# Designing a minibinder for an archaeal DUF5615 protein

How can a small helical protein cover an oily patch while accommodating the charges around it? This site on an archaeal DUF5615 domain-containing protein poses that problem, with nonpolar side chains lying beside several aspartates, a lysine and an arginine.

Target sequence: MILDIILDVNIPKKVKKMNNGTRVLHIGDVDTTMSDDDILHITSKFNSLIVTHDRKLALRASKKYRALYLKRNLSAQQIATCLDRNKKILKHASLFCSAEDCSNCS

Starting binder, 76 residues: NKDDKEIIKLLKEVLKEAEKNPKHALNLLKVLIPIAKSPIILKIIKPVAPILIKVFGYSKKEAKELEKLIEKKENQ

Computed backbone of the complex, before any changes:
């Protein structure tokens, strides 16, 4: 896999640099005007995990791909910790996290 | 190597989709640039932008966006 994680525009860019051994793309480094359909098209080519604060995008992605839905206002460190703690699960499944500290995911 | 082979395969998809799905082809190319790991791949990518303009009618704005991404990658 040449691209493991796609970070939606509103995810802090610092998260890209906090990942060990993973290939991460932030949409803001490519084109901030990409629609949800554009992001899903990219995902279809790379089979990447989508990380987003947008519940609707996460639900659409989870039907065929993998998504991590996070509440807004998490720091880059909190998001990176969430990714690391759930690394094994996120290789095969989506997670929808309802707590601001990523402590309640399903 | 396997990563370079996959990127080359996706570059071929860019050219196949350029006429039919020009937005999708542009988006795919924009993603391939920052994830390229080798200078050989960047050398193959660089002539694709002028092909998109001259053959498939992409705009000067779209070309400038691609050139900025290539320059940013080369400076890393």
């Amino acid at each position: 896999m040449i691209l493991d994680i796609i970070l939606d525009v509103n995810i802090p860019k610092k998260v890209k640099k906090m990942n060990n051994g993973t290939r991460v793309l932030h949409i803001g480094d490519v084109d901030t005007t990409m629609s949800d359909d554009d992001i899903l098209h990219i995902t279809s080519k790379f089979n990447s995990l989508i990380v987003t604060h947008d519940r609707k995008l996460a639900l659409r992605a989870s039907k065929k791909y993998r998504a991590l839905y996070l509440k807004r206002n998490l720091s880059a460190q909190q998001i990176a910790t969430c990714l690391d703690r759930n690394k094994k699960i996120l290789k095969h499944a989506s997670l929808f996290c309802s707590a601001e500290d990523c402590s309640n995911c399903s | 190597n396997k990563d370079d082979k996959e990127i080359i395969k996706l570059l071929k998809e860019v050219l196949k989709e350029a006429e039919k799905n020009p937005k999708h082809a542009l988006n795919l190319l924009k993603v391939l640039i920052p994830i390229a790991k080798s200078p050989i791949i960047l050398k193959i990518i660089k002539p694709v932008a002028p092909i998109l303009i001259k053959v498939f009618g992409y705009s000067k704005k779209e070309a400038k966006e691609l050139e900025k991404l290539i320059e940013k990658k080369e400076n890393q």

All structures and outcomes here are computed, so experiments might tell a different story. Each variant is compared with the baseline, the best design so far, and every mutation is in the binder.

1. Leu69, on the binder's fourth helix, only grazes target Asp29 and Val30. What does L69F do? Prediction: The variant is predicted to bind worse. The ring rests against target Val30, but binder Asn27 and Lys30 lose their polar links to target Asp38 and Asp31. The added bulk may disturb the binder's second helix.

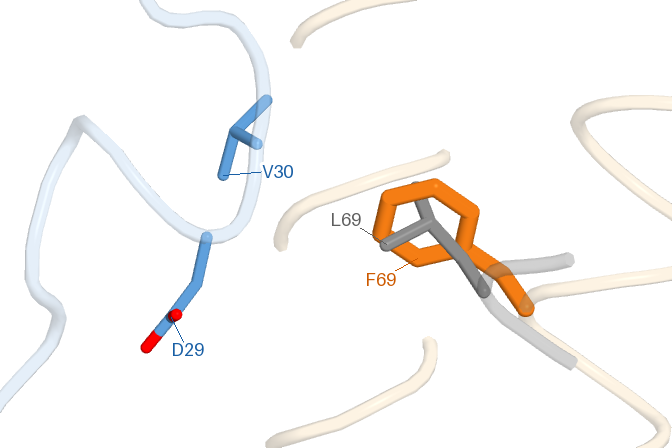
L69F beside target Asp29 and Val30, with the old side chain gray, the new one orange and target residues blue. These views use one predicted model apiece and draw its polar contacts as dashes; the text goes by what most predictions agree on, which may be fewer bonds.

2. Binder Lys30, on the second helix, lies against target Val30 and forms a salt bridge with Asp31. How does K30Y fare? Prediction: It is expected to reduce affinity sharply. No reliable bound arrangement emerges. Tyrosine cannot form the salt bridge, which suggests that positive charge suits this acidic edge.

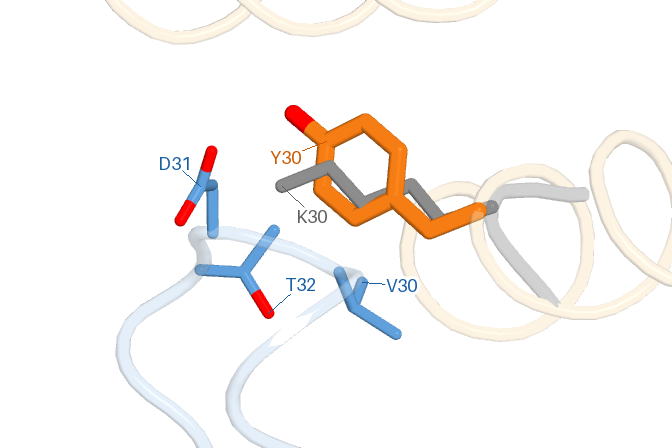
K30Y with target Val30, Asp31 and Thr32.

3. Binder Leu10, on the first helix, touches target Phe46, while binder Asn27 touches target Met34 and hydrogen-bonds to Asp38. What follows from L10S and N27S, plus K30R at the bridge to target Asp31? Prediction: The combination is predicted to be very harmful, leaving the binder's placement uncertain. Arginine keeps the charge, so the small serines may be responsible, though no mutation is isolated.

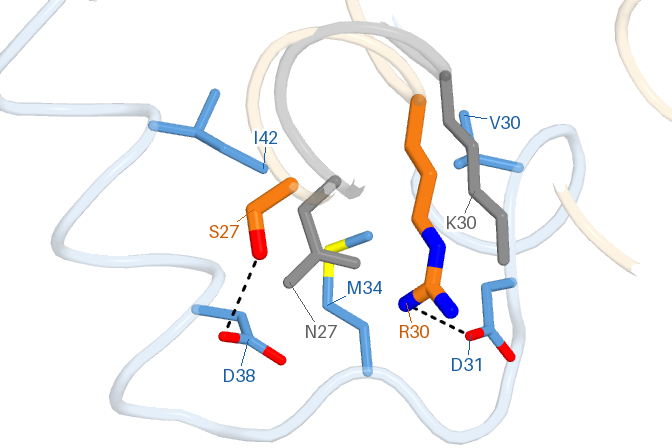
N27S and K30R with target Val30, Asp31, Met34 and Asp38.

4. Binder Asp3 and Lys23 pair with target Arg23 and Asp38, respectively, and binder Leu28 sits against target Lys45 and Phe46. What happens with D3Y, K23N and L28F? Prediction: This variant is predicted to bind far worse, and its contacts cannot be assigned. Removing charge pairs while enlarging a central side chain could explain the loss.

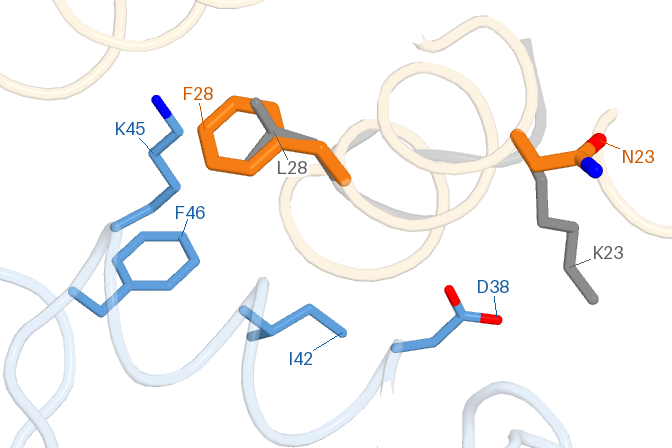
L28F and K23N near target Asp38, Ile42, Lys45 and Phe46.

5. L10V shortens the binder leucine that meets target Phe46. Does length matter here? Prediction: The mutation is predicted to be harmful. Valine still reaches target Phe46, but binder Leu28 loses that ring as other contacts appear. The shorter side chain seems to rearrange the hydrophobic packing unfavorably.

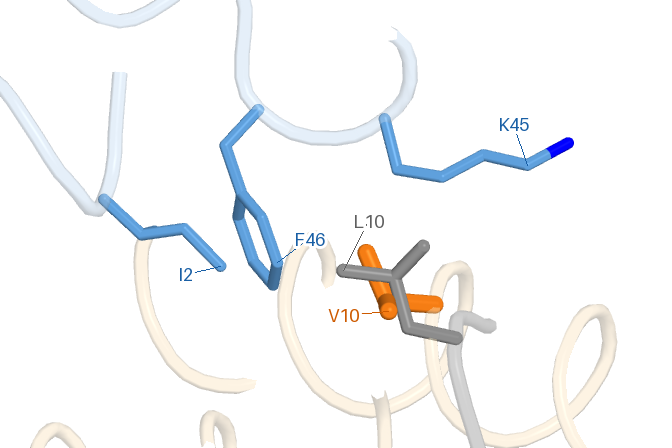
L10V with target Ile2, Lys45 and Phe46.

6. Binder Asp3, Glu6 and Ile35 all touch target Ile2. Asp3 also pairs with target Arg23, and Ile35 meets target Phe46. What do D3N, E6D and I35E do together? Prediction: They are expected to reduce affinity greatly, and no dependable complex is modelled. Burying glutamate among nonpolar groups is a plausible cost, although the other mutations may contribute.

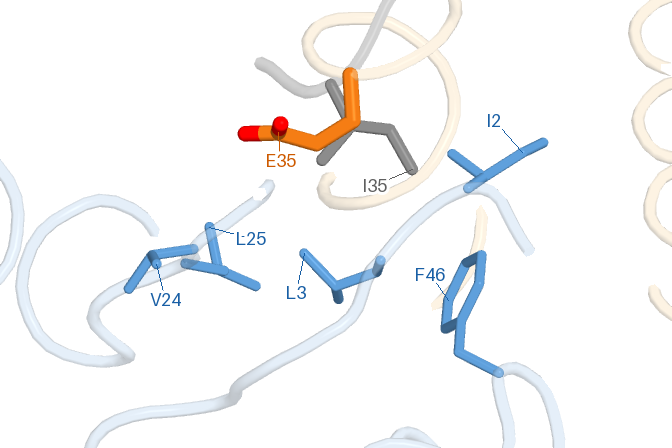
I35E among target Ile2, Leu3, Leu25 and Phe46.

7. Pro34, within the binder's second helix, contacts target Leu25. What is the effect of P34L? Prediction: The variant is predicted to bind better and becomes the baseline. Leucine keeps target Leu25 and also reaches Asp29. Binder Lys23 switches from target Asp38 to Asp31, while binder Asn27 and Lys30 lose their polar links. Longer reach and a more regular helix may outweigh those losses.

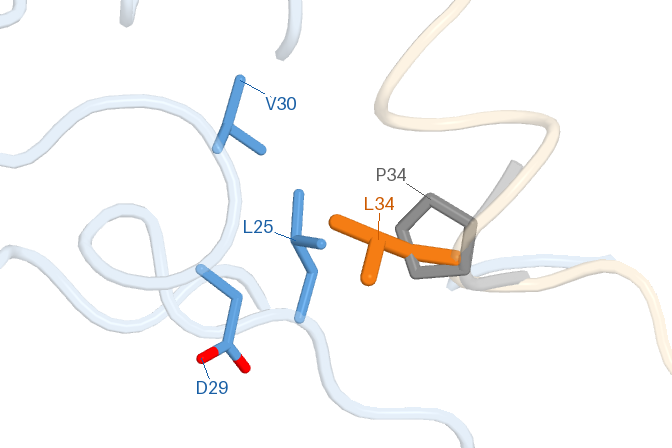
P34L beside target Leu25, Asp29 and Val30.

8. Binder Leu10 and Leu28 both meet target Phe46, and binder His24 touches target His41 and hydrogen-bonds to Asp38. How do L10E, H24N and L28W fare? Prediction: The set is predicted to be very harmful. Glutamate pairs with target Lys45, tryptophan spreads over target His41, Ile42, Lys45 and Phe46, and asparagine scarcely reaches target Asp38. Meanwhile binder Glu13 loses target Lys45, and binder Val31 loses target Phe46. The new contacts may be displacing better ones.

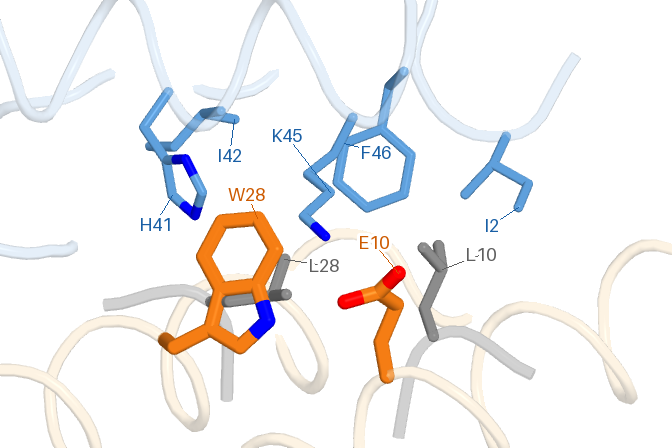
L28W and L10E with target His41, Ile42, Lys45 and Phe46.

9. Ile7, on the binder's first helix, brushes target Ile2. What does trimming it with I7V do? Prediction: The mutation is predicted to be harmless but brings no clear gain, so it is not kept. Valine makes no lasting target contact, suggesting that this position contributes little.

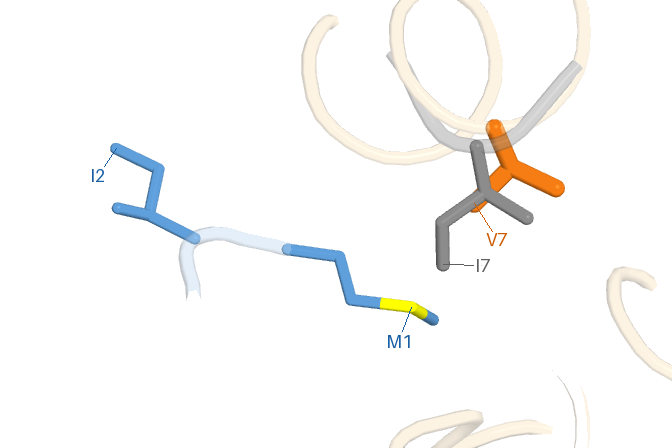
I7V near target Met1 and Ile2.

10. Binder Lys23 now pairs with target Asp31, binder Asn27 touches target Met34, and Ile40 on the binder's third helix has no regular target partner. What comes of K23S, N27Q and I40E? Prediction: Together they are expected to enhance affinity, and all three enter the baseline. Serine hydrogen-bonds to target Asp38, while glutamine hydrogen-bonds to target Asp31 and lies along Met34 and Asp38. Glutamate stays off the interface, and binder Leu34 loses target Leu25. A better fit to the aspartates may explain the gain, but no single mutation can be credited.

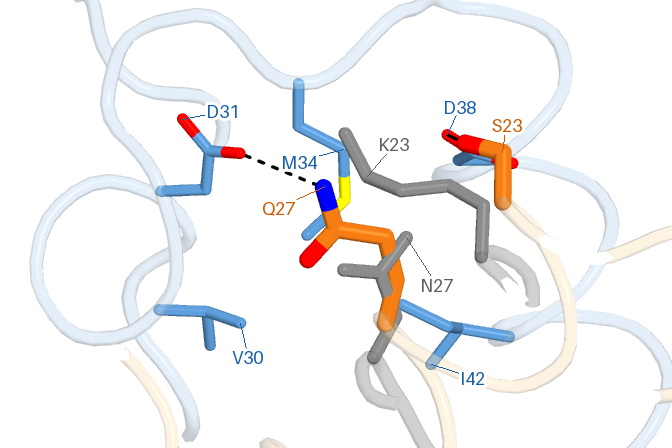
N27Q and K23S with target Asp31, Met34 and Asp38.

11. In this baseline, binder Leu10 lies against target Lys45 and Phe46. How does L10K change things? Prediction: The variant is predicted to bind much worse. Lysine still touches target Phe46 and hydrogen-bonds to the backbone of Lys45, but binder Glu13 loses its salt bridge to that residue. A charge is probably a poor substitute for leucine's nonpolar fit.

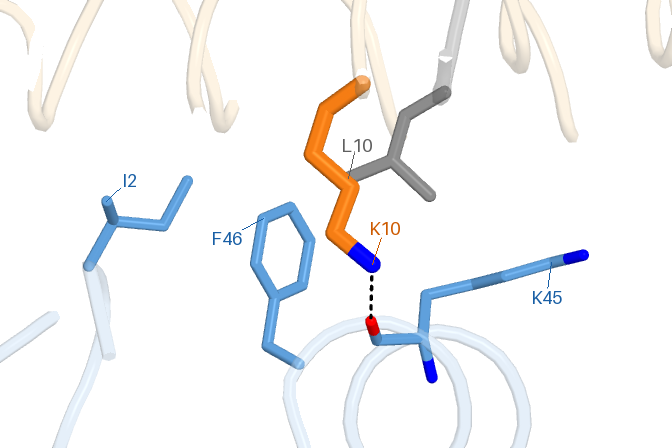
L10K beside target Ile2, Lys45 and Phe46.

12. Binder Glu6 touches target Ile2, and binder Leu34 touches target Asp29 and Val30. What if E6I and L34V accompany L10K, next to target Phe46? Prediction: The trio is predicted to be very harmful, with no trustworthy binding geometry. L10K alone could account for this, so the roles of the others remain unclear.

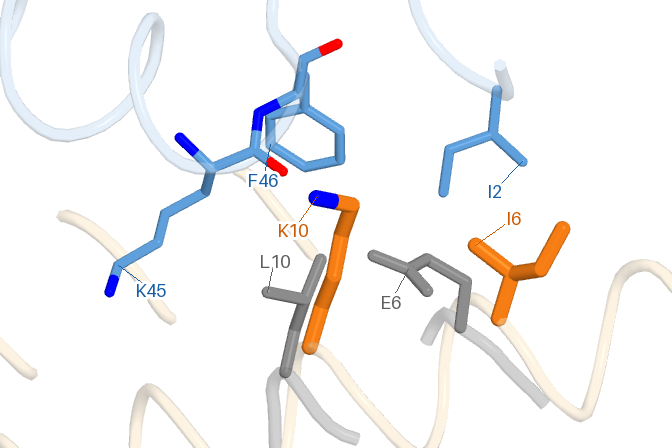
L10K and E6I laid onto the earlier design's pose, near target Ile2, Lys45 and Phe46.

13. Ile53 and Val55, on the binder's third helix, make no sustained target contact. What happens when I53L and V55M join L34V, which shortens the side chain facing target Asp29 and Val30? Prediction: These mutations are expected to reduce affinity steeply, and the binder finds no well-defined position. Valine has less reach than leucine and favors helices less, though the other mutations might instead disturb the fold.

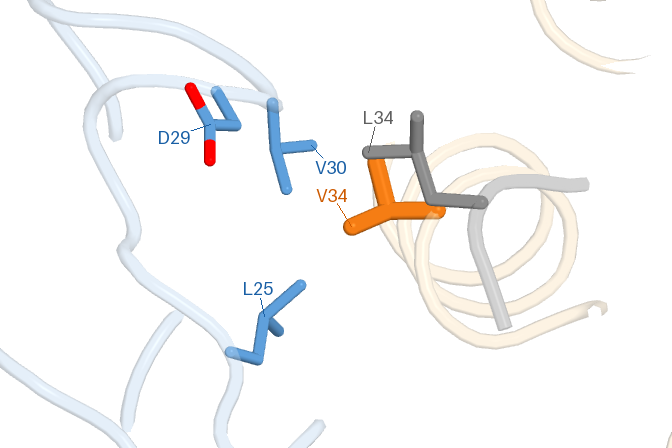
L34V laid onto the earlier design's pose, near target Leu25, Asp29 and Val30.

14. Glu17, on the binder's first helix, hydrogen-bonds to target His41 and pairs with Lys45. What does E17M do? Prediction: This variant is predicted to bind worse. Methionine rests on target His41 but makes neither polar link, and that packing apparently cannot replace them.

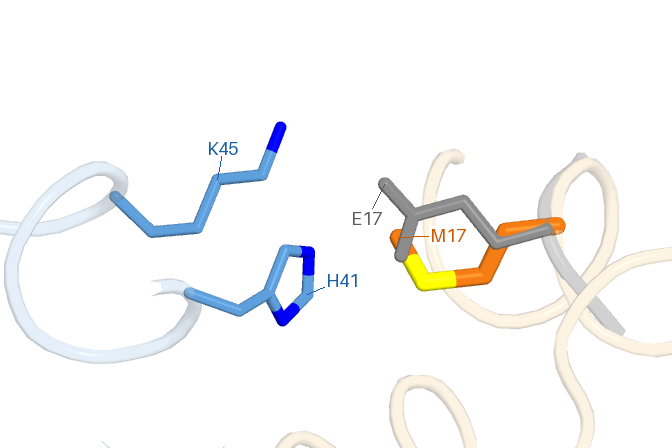
E17M with target His41 and Lys45.

15. Pro39, on the binder's third helix, has no persistent contact with the target. Does P39K make a difference? Prediction: It is predicted to be strongly harmful. Lysine also finds no partner, yet binder Leu10 and Glu17 lose links to target Lys45, and binder Ser23 loses its bond to target Asp38. Direct contacts do not explain this, but proline may help position the helices.

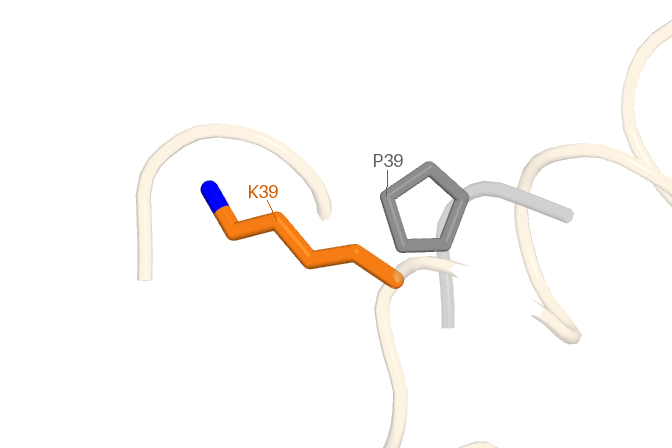
P39K, with no target residue close enough to be drawn.

16. Along the binder's second helix, His24 meets target Asp37, Asp38 and His41; Leu28 meets target His41, Lys45 and Phe46; and Lys30 pairs with target Asp31. What results from H24T, L28D and K30H? Prediction: The variant is predicted to bind far worse, and its interface is too uncertain to describe. A charge in the nonpolar center and weaker polar contacts on either side may all contribute.

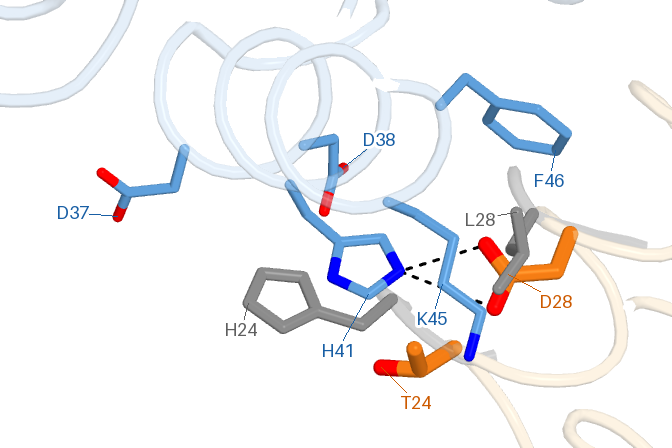
L28D and H24T with target Asp37, Asp38, His41, Lys45 and Phe46.

17. Binder Gln27 hydrogen-bonds to target Asp31 and touches Met34 and Asp38. How does Q27K fare among these acids? Prediction: It is expected to reduce affinity. Lysine gains a salt bridge to target Asp38, but the bond to Asp31 goes, and binder Ser23 and His24 lose contacts around target Asp38. The new charge pair seems to disrupt a more useful network.

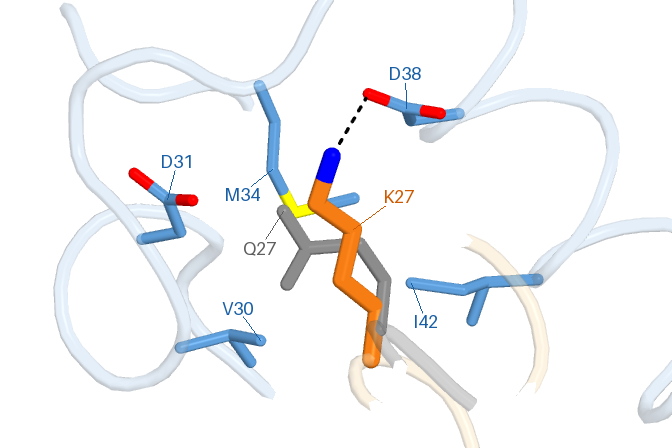
Q27K with target Val30, Asp31, Met34 and Asp38.

The best design overall is variant 10, which carries K23S, N27Q, P34L and I40E and is predicted to bind far better than the start, with a confidently modelled interface.

Final sequence: NKDDKEIIKLLKEVLKEAEKNPSHALQLLKVLILIAKSPEILKIIKPVAPILIKVFGYSKKEAKELEKLIEKKENQ

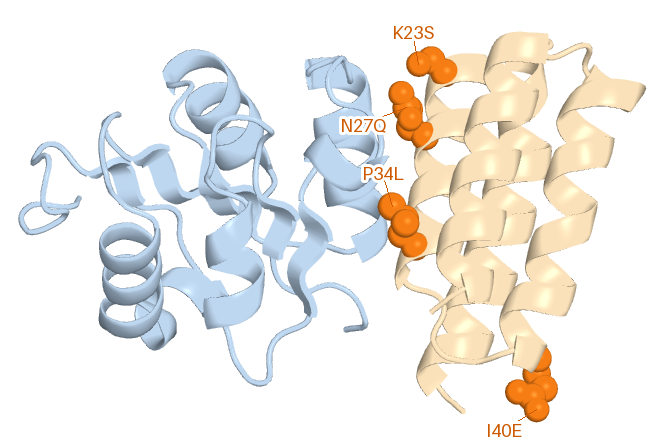
The final complex, with the target pale blue, the binder pale orange and side chains that differ from the start as orange spheres.

The predictions favor a nonpolar center in which binder Leu10, Leu28, Val31 and Ile35 surround target Phe46. Leucine is preferred to valine or lysine at position 10, and to proline at position 34, near target Asp29 and Val30.

Around that center, they favor binder Glu13 and Glu17 facing target Lys45, and binder Lys30 facing target Asp31. Hydrogen-bonding side chains at binder Ser23, His24 and Gln27 appear to suit target Asp31 and Asp38, though much of that evidence comes from combined mutations.

They disfavor charges in the nonpolar center, lysine at binder position 27, aromatic replacements at 30 or 69, and lysine in place of Pro39. A new contact is worth weighing against those it displaces, since several variants gain one and are still predicted to bind worse.